Interviewer: The target is a 2OG-Fe(II) oxygenase from Elongatibacter sediminis.

Target sequence: MPVIDTREWGFDDKIEIHFPTTVLERVHRGCDALNETLYQLLVKLAGQYRNDRQENAVYSGRISTRGGYQTAHHRNFLERPDPAIAEFRERILEPAITHYLHEVFGPPASSIKPWIMGWANLLSEGDWQAPHMHPTPGNLASGVYYVHLPQGAEPPQGWIEFLNPHPAAVQHGATLTRRLEPQSGKLLLFPPYHIHYVHPFRGSGERAIIAFDVLRERPALGMVF

Starting minibinder: GGFDFFKSKQYKNDIKTDVNATVSQWRNDFPGSSVKLKESELKDFKKTLAETAKEKFKLAAKAAGASKEIIKDIEKFFDELGK

Predicted structure:
């Protein structure tokens, strides 16, 4: 039987989100032992950082970090043979990246075999990261994992802050920035073109993180940057 | 060519407003804190923010087929903004 629509005047809505800037914020539980092992590894490497500093200077001075220690950029921290790094990759990093890529790219993401390039930072009181993004061709996502946090820092000290990608946010009453609270065991994933920076902090101890880029594939011909 | 909207004086003023507001917010994010940012750190922040924005705008403009004149305009604008 035909259905006759006798409704009075009305309307139907559809709300769409176009070109979202997708950020995953994942808080892991049960990872204190792993994080402590990773932290002690970073403290040990920072004690040796003279060699990493020399190597980083050879490959490029384009470093957003101000002060602190960063692992040698060309040696891919995530490919180190340490059991804790393998555990981090398998239990934390790879599952989150798989989920994020499916959220951003949908079913086609299942055919992507990404290559993950990682490095780590150890920042002390007063250190910070200048504004930057991750423009490497083929980069699908960038991210950070919080290994260890300083004590006594007050918000927004040591927080990552993202700039609204809309070029006229103030004029149109849009939020200018978004900052995210750090937490040991938290993983962030975000688009590589999402401009961000890290506030300096006061407090005792270090801000220890593992950062990474998720490339569509391993660079051909051994080219790494 | 593409990206011609960047010629707009109003559009440039809006970008400038956003950058200056971001720098001001970054400077003032520690109310009641003993942490004072050095002038060199504020200059570094502003310069790197402008340089990062320049790179992003140049990438978008090139993808849109922008003329060499537009690319130069972008470079000039952000270089001045970052001073």
């Amino acid at each position: 039987m035909p259905v006759i629509d006798t409704r009075e005047w009305g309307f139907d809505d559809k709300i769409e989100i176009h070109f979202p800037t997708t950020v995953l914020e994942r808080v892991h539980r049960g990872c204190d032992a792993l994080n402590e092992t990773l932290y002690q590894l970073l403290v040990k490497l920072a004690g040796q950082y003279r060699n990493d500093r020399q190597e980083n200077a050879v490959y490029s001075g384009r470093i957003s970090t101000r002060g602190g220690y960063q692992t040698a950029h060309h040696r891919n921290f995530l490919e180190r043979p340490d059991p804790a790094i393998a555990e981090f990759r398998e239990r934390i990093l790879e599952p989150a990246i798989t989920h994020y890529l499916h959220e951003v790219f949908g079913p086609p993401a299942s055919s992507i075999k990404p290559w993950i390039m990682g490095w780590a930072n150890l920042l002390s009181e007063g250190d910070w990261q200048a504004p930057h993004m991750h423009p490497t061709p083929g980069n699908l996502a960038s991210g950070v994992y919080y290994v260890h946090l300083p004590q006594g820092a007050e918000p927004p000290q040591g927080w990552i802050e993202f700039l609204n990608p809309h070029p006229a946010a103030v004029q149109h009453g849009a939020t200018l920035t978004r900052r995210l609270e750090p937490q040991s065991g938290k993983l962030l994933l975000f688009p590589p073109y999402h401009i961000h920076y890290v506030h300096p902090f006061r407090g005792s101890g270090e801000r220890a993180i593992i950062a990474f880029d998720v490339l569509r594939e391993r660079p051909a011909l051994g080219m790494v940057f | 060519g593409g990206f011609d909207f960047f010629k707009s004086k109003q559009y440039k003023n809006d970008i400038k407003t956003d950058v200056n507001a971001t720098v001001s917010q970054w400077r003032n994010d520690f109310p009641g804190s003993s942490v004072k940012l050095k002038e060199s750190e504020l200059k570094d922040f502003k310069k790197t923010l402008a340089e990062t924005a320049k790179e992003k705008f140049k990438l978008a403009a090139k993808a849109a087929g922008a003329s060499k004149e537009i690319i130069k305009d972008i470079e000039k604008f952000f270089d001045e903004l970052g001073k």

All structures and binding effects here are computed predictions, with none measured in a laboratory.

What happens when the binder takes Leu37→Val, Thr48→Val and Leu49→Trp?

Designer: The modelled interface deteriorates, so the starting sequence remains the parent. In the second helix, Trp49 extends beyond the target's Pro131 to Leu163, Leu176 and Tyr197, and Val48 adds Pro131. Val37 keeps its loop contact. But the binder repositions, and its Tyr11 and Asp14 lose contacts around target residues 167 to 171. The bulky indole may force that movement.

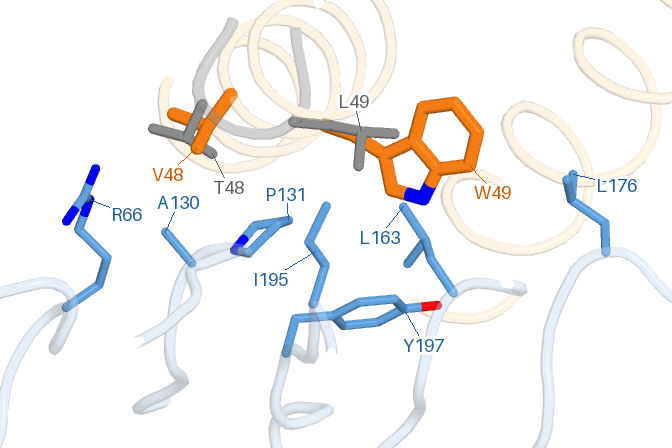
Leu49→Trp and Thr48→Val near the target's Ala130, Pro131, Leu163 and Tyr197, with old side chains gray, new ones orange and target residues blue. Only one of the repeated predictions is pictured each time, with dashes for its possible hydrogen bonds; a bond that most other predictions lack is treated as absent in the text.

Interviewer: What about Asp18→Met, Phe30→His and Lys56→Gln?

Designer: Predicted binding is stronger, and this variant becomes the parent sequence. In the first helix, Met18 trades aspartate's hydrogen bonds to the target backbone for nonpolar contact with the target's Leu163 and Pro167. His30 gains a hydrogen bond to the target's His199, while Gln56 preserves lysine's contacts. Removing a charge from greasy surroundings plausibly helps, but no mutation is isolated.

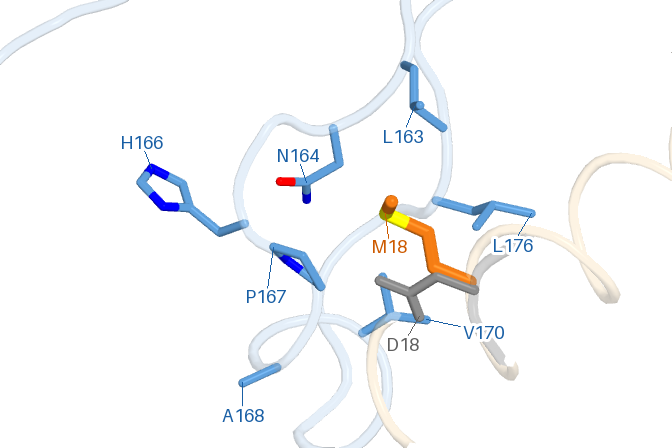
Asp18→Met beside the target's Leu163, Pro167 and Leu176.

Interviewer: And Ile15→Arg, Asp44→Glu and Phe45→Met?

Designer: Predicted affinity is far lower. Yet Arg15 still meets the target's Pro167, Glu44 keeps the salt bridge to its Arg66, and Met45 lies against its Trp128, Pro131 and Tyr197, as phenylalanine does. Only the contact between binder Thr52 and target Met133 disappears. That hardly explains the drop, though flexible methionine may fit those rings less well.

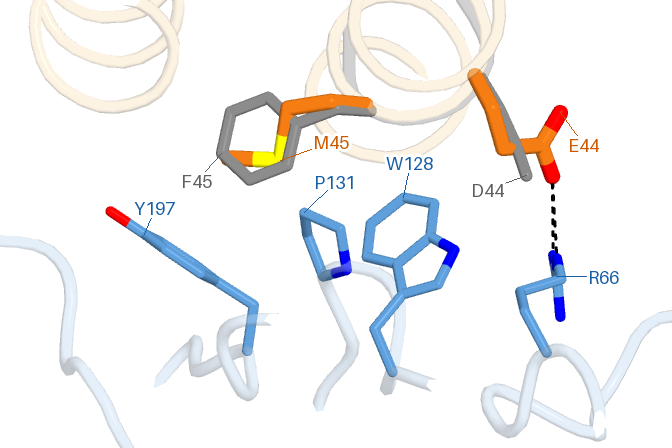
Phe45→Met and Asp44→Glu with the target's Arg66, Trp128, Pro131 and Tyr197.

Interviewer: How does Thr48→Ser fare alone?

Designer: It is predicted to be beneficial and joins the parent sequence. Threonine rests against the target's Ala130, whereas serine touches Pro131 and hydrogen-bonds to Arg66. Dropping the methyl group may free the hydroxyl to face the arginine, a bond valine could not make.

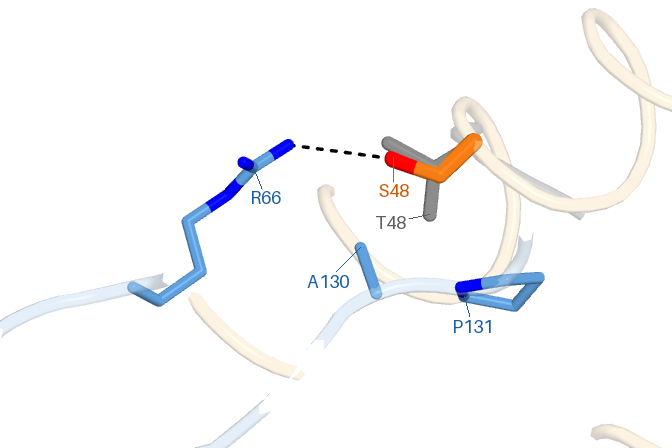
Thr48→Ser near the target's Arg66, Ala130 and Pro131.

Interviewer: What do Asp44→Tyr, Thr52→Ile and Gln56→Phe do?

Designer: The modelled interface deteriorates sharply. Tyr44 gains a hydrogen bond to the backbone of the target's Ile63 but forfeits the Arg66 salt bridge. Ile52 and Phe56 cannot keep the hydrogen bonds to the target backbone at Pro131 and Tyr193, and Phe56 has no lasting contact at all. Binder Ser48 and Glu55 lose interactions too. The second helix seems to need its polar anchors.

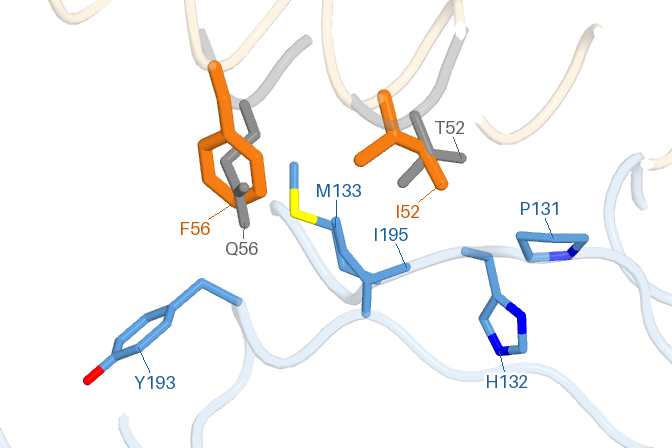
Thr52→Ile and Gln56→Phe with the target's Pro131, Met133, Tyr193 and Ile195.

Interviewer: What follows from Asp14→Pro, Asp29→Ser and Phe45→Leu?

Designer: This variant badly underperforms in silico. Pro14 loses a hydrogen bond to the target's Gln171 and may strain the first helix. Ser29 escapes the like charge of the target's Glu161, but swaps a salt bridge with Arg179 for a hydrogen bond and leaves Pro156 and His199. Leu45 no longer reaches the target's Tyr197. Any of these could contribute.

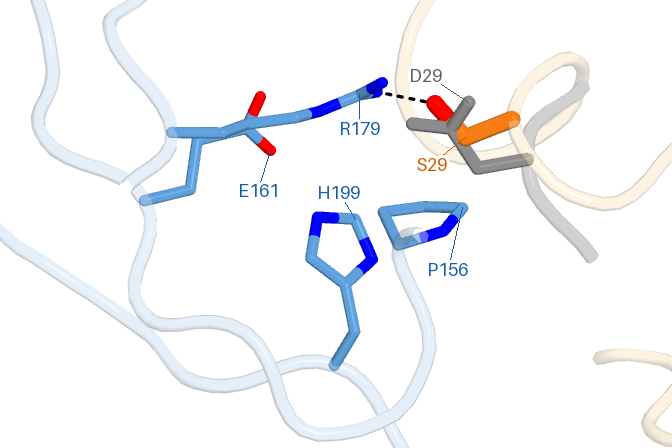
Asp29→Ser among the target's Pro156, Glu161, Arg179 and His199.

Interviewer: And Gln10→Thr, His30→Gln and Ala53→Tyr?

Designer: Together they are predicted to be neutral, so the parent stays. Thr10 gives up only a glancing contact. Gln30 keeps the target's Pro200 but loses His199, while Tyr53 reaches the target's Leu163 and Ile195. Gains may offset losses, or the histidine's hydrogen bond may matter little.

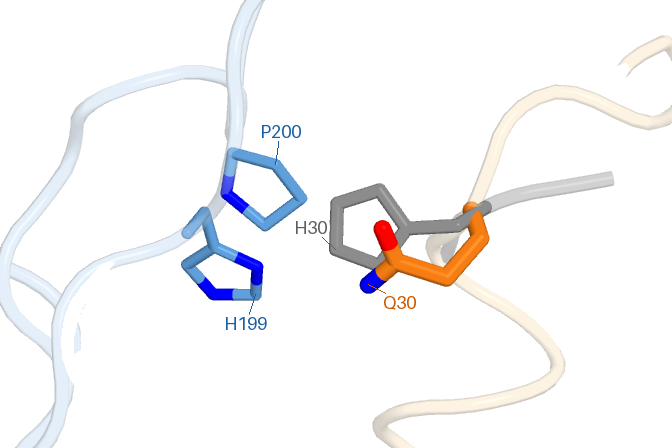
His30→Gln beside the target's His199 and Pro200.

Interviewer: What does Ala21→Pro do?

Designer: Predicted binding is weaker. Alanine sits against the target's Leu176, which proline only grazes, and binder Glu55 loses the target's Met133 and Pro135. Proline lacks the amide hydrogen a helix needs, so it may distort the first helix and disturb how the second sits.

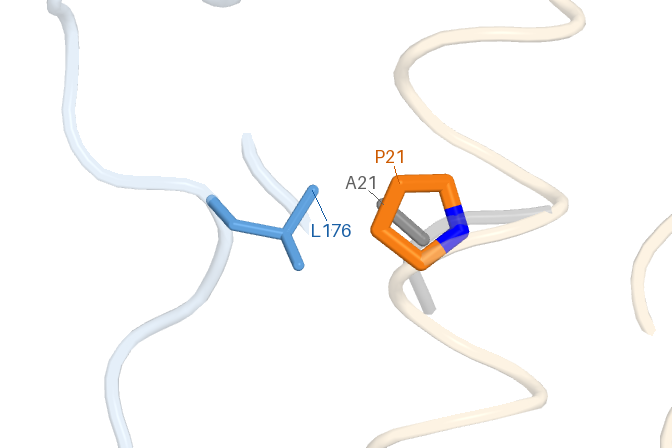
Ala21→Pro next to the target's Leu176.

Interviewer: And Asp4→Glu?

Designer: Predicted affinity is essentially unchanged, and Asp4 stays. Neither side chain in this binder loop makes lasting contact with the target, and the charge is the same. Binder Ser48 slips off the target's Pro131 at no apparent cost.

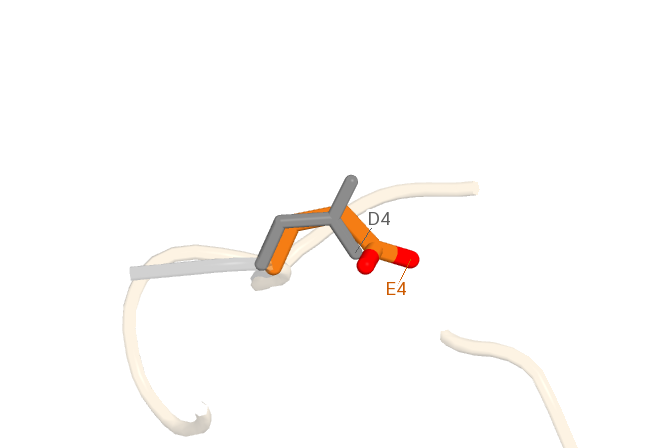
Asp4→Glu, with no target residue near enough to draw.

Interviewer: How about Met18→Leu?

Designer: It performs about equally in silico, and Met18 is retained. Leucine keeps the target's Leu163 and Pro167 and adds Val170 and Leu176. This patch seems to accept either medium-sized hydrophobic side chain, without rewarding the extra contacts.

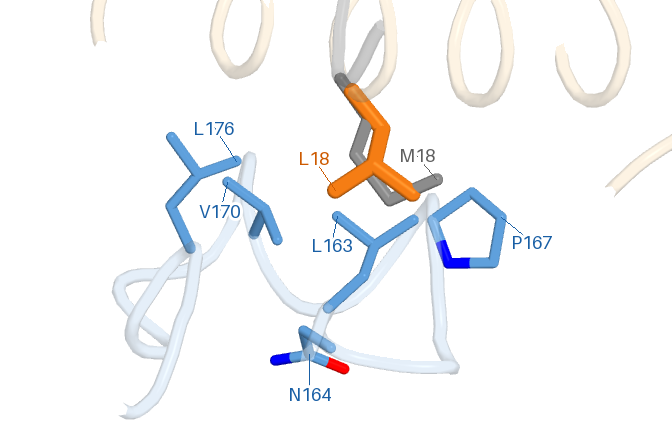
Met18→Leu among the target's Leu163, Pro167, Val170 and Leu176.

Interviewer: What comes of Gln25→Tyr, Val35→Asn and Phe45→Asn?

Designer: They are predicted to be strongly deleterious. Tyr25 still hydrogen-bonds to the target's Glu161 but exchanges Thr177 for Arg179, and Asn35 just brushes the target's Pro200. Asn45 hydrogen-bonds to the target's Trp128 but loses Tyr197, while binder Trp26 comes away from Trp128. A small amide is probably a poor substitute for a ring in this aromatic cluster.

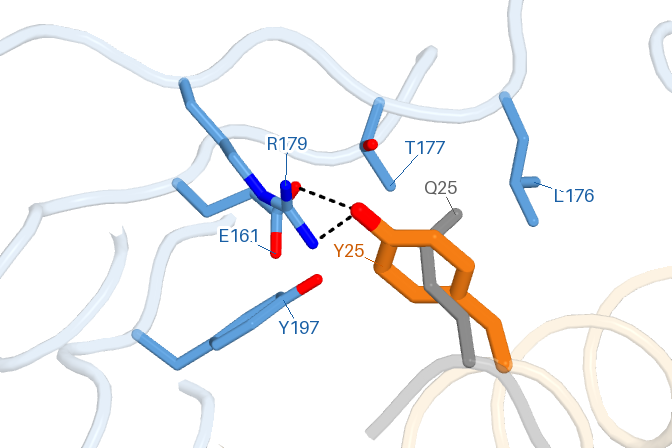
Gln25→Tyr near the target's Glu161, Thr177 and Arg179.

Interviewer: And Trp26→Val, Glu41→Leu and Thr52→Asn?

Designer: The variant underperforms in silico. Tryptophan spans the target's Trp128 and Tyr197 through Pro200, whereas valine reaches only Tyr197. Leu41 keeps Trp128 and adds Pro200. Asn52 retains the hydrogen bond to the target's Pro131 backbone and adds another at Met133. The space vacated at position 26 is the likeliest cost.

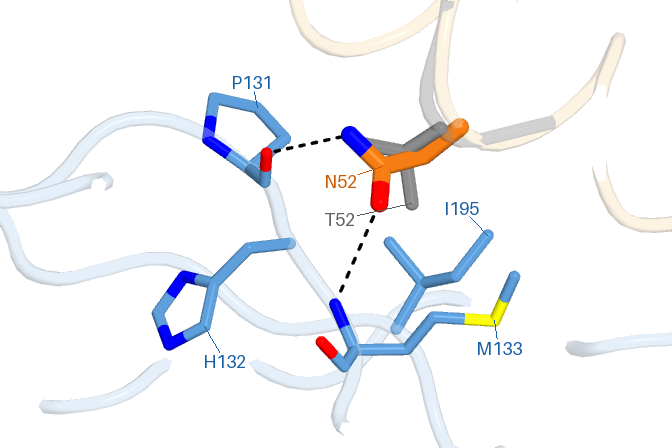
Thr52→Asn with the target's Pro131, His132, Met133 and Ile195.

Interviewer: What about Phe45→Asn, Thr52→Ile and Leu59→Phe?

Designer: Predicted binding is much weaker. Asn45 again offers the target's Trp128 a hydrogen bond in place of a ring, and Ile52 again loses the bond to its Pro131 backbone. Phe59 lacks even leucine's faint contact with its Met133 and Pro135. The binder settles differently, with Met18, Thr22 and Trp26 losing contacts, perhaps because two anchors are altered together.

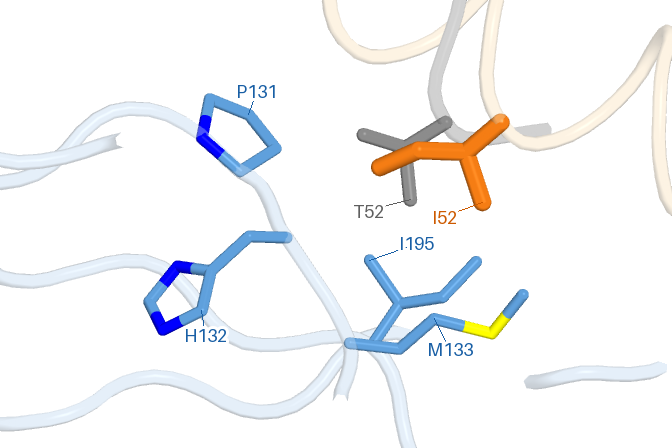
Thr52→Ile beside the target's Pro131, His132, Met133 and Ile195.

Interviewer: And Tyr11→Trp, Ala21→Trp and Glu55→Val?

Designer: Predicted affinity falls steeply. Trp11 loses tyrosine's slight contact with the target's Pro167, and Val55 keeps its Met133 but not Pro135. Trp21 still touches the target's Leu176, but binder Thr22 leaves Leu163, and Gln25 loses its hydrogen bonds to the target's Glu161 and Thr177. The large ring may pry this stretch of helix away.

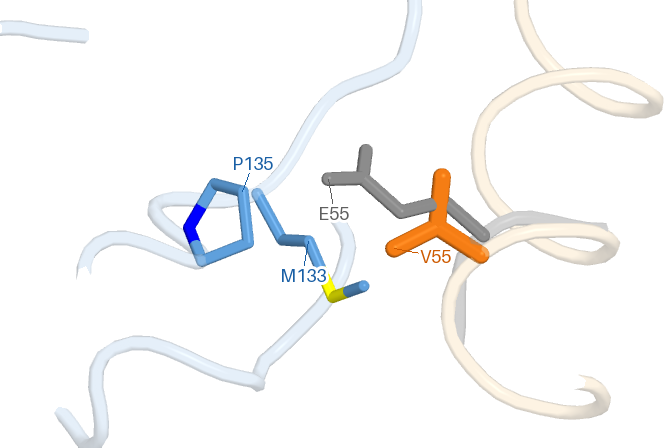
Glu55→Val near the target's Met133 and Pro135.

Interviewer: What happens with Ser24→Ala, Trp26→Phe and Pro31→Glu?

Designer: The modelled interface improves, and all three are carried forward. Phe26 keeps the target's Trp128, Tyr197, His199 and Pro200, giving up Val198. Positions 24 and 31 make no lasting target contact before or after, but binder Ser34 now hydrogen-bonds to the target's Gln157 and meets Arg202. Alanine may steady the helix, and losing proline may let the loop adjust, though the credit cannot be divided.

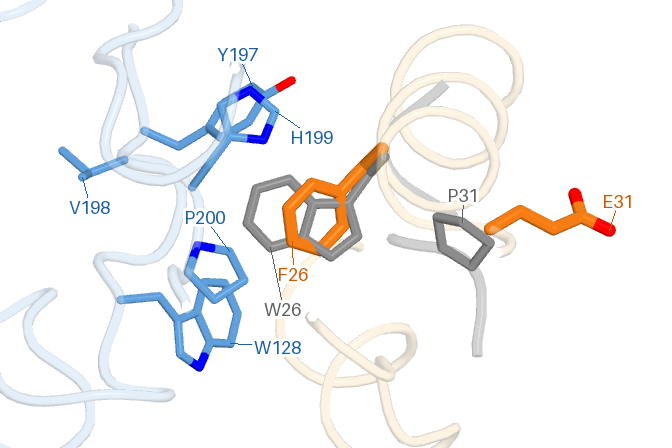
Trp26→Phe and Pro31→Glu, with the target's Trp128, Tyr197, His199 and Pro200.

Interviewer: Which design is best overall?

Designer: That last variant, which far outperforms the start in silico and has a confidently predicted interface. It carries Asp18→Met, Ser24→Ala, Trp26→Phe, Phe30→His, Pro31→Glu, Thr48→Ser and Lys56→Gln.

Final sequence: GGFDFFKSKQYKNDIKTMVNATVAQFRNDHEGSSVKLKESELKDFKKSLAETAKEQFKLAAKAAGASKEIIKDIEKFFDELGK

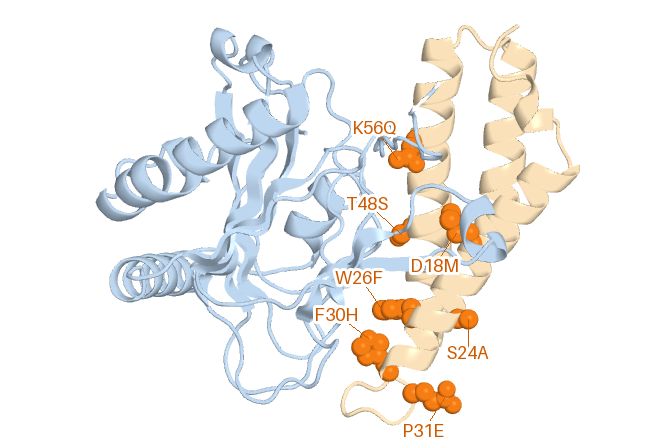
The final complex, with the target pale blue, the binder pale orange and side chains that differ from the start as orange spheres.

Interviewer: What does this target want from a binder?

Designer: The predictions favor aromatic rings at binder positions 26 and 45, against the target's Trp128 and Tyr197. Every variant replacing Phe45 fares far worse, though always alongside other mutations. They also favor methionine or leucine at 18, facing the target's Leu163 and Pro167, and a small alanine at 21, beside its Leu176.

Around that core, they favor polar anchors: binder Gln25 to target Glu161 and Thr177, Asp29 to Arg179, Asp44 and Ser48 to Arg66, and Thr52 and Gln56 to the backbone at Pro131 and Tyr193. Of these, only Ser48 is supported by a single mutation.

The predictions argue against prolines within the first helix, tryptophan at 21 or 49, and hydrophobic replacements for those anchors. Extra contacts alone do not reliably bring stronger predicted binding.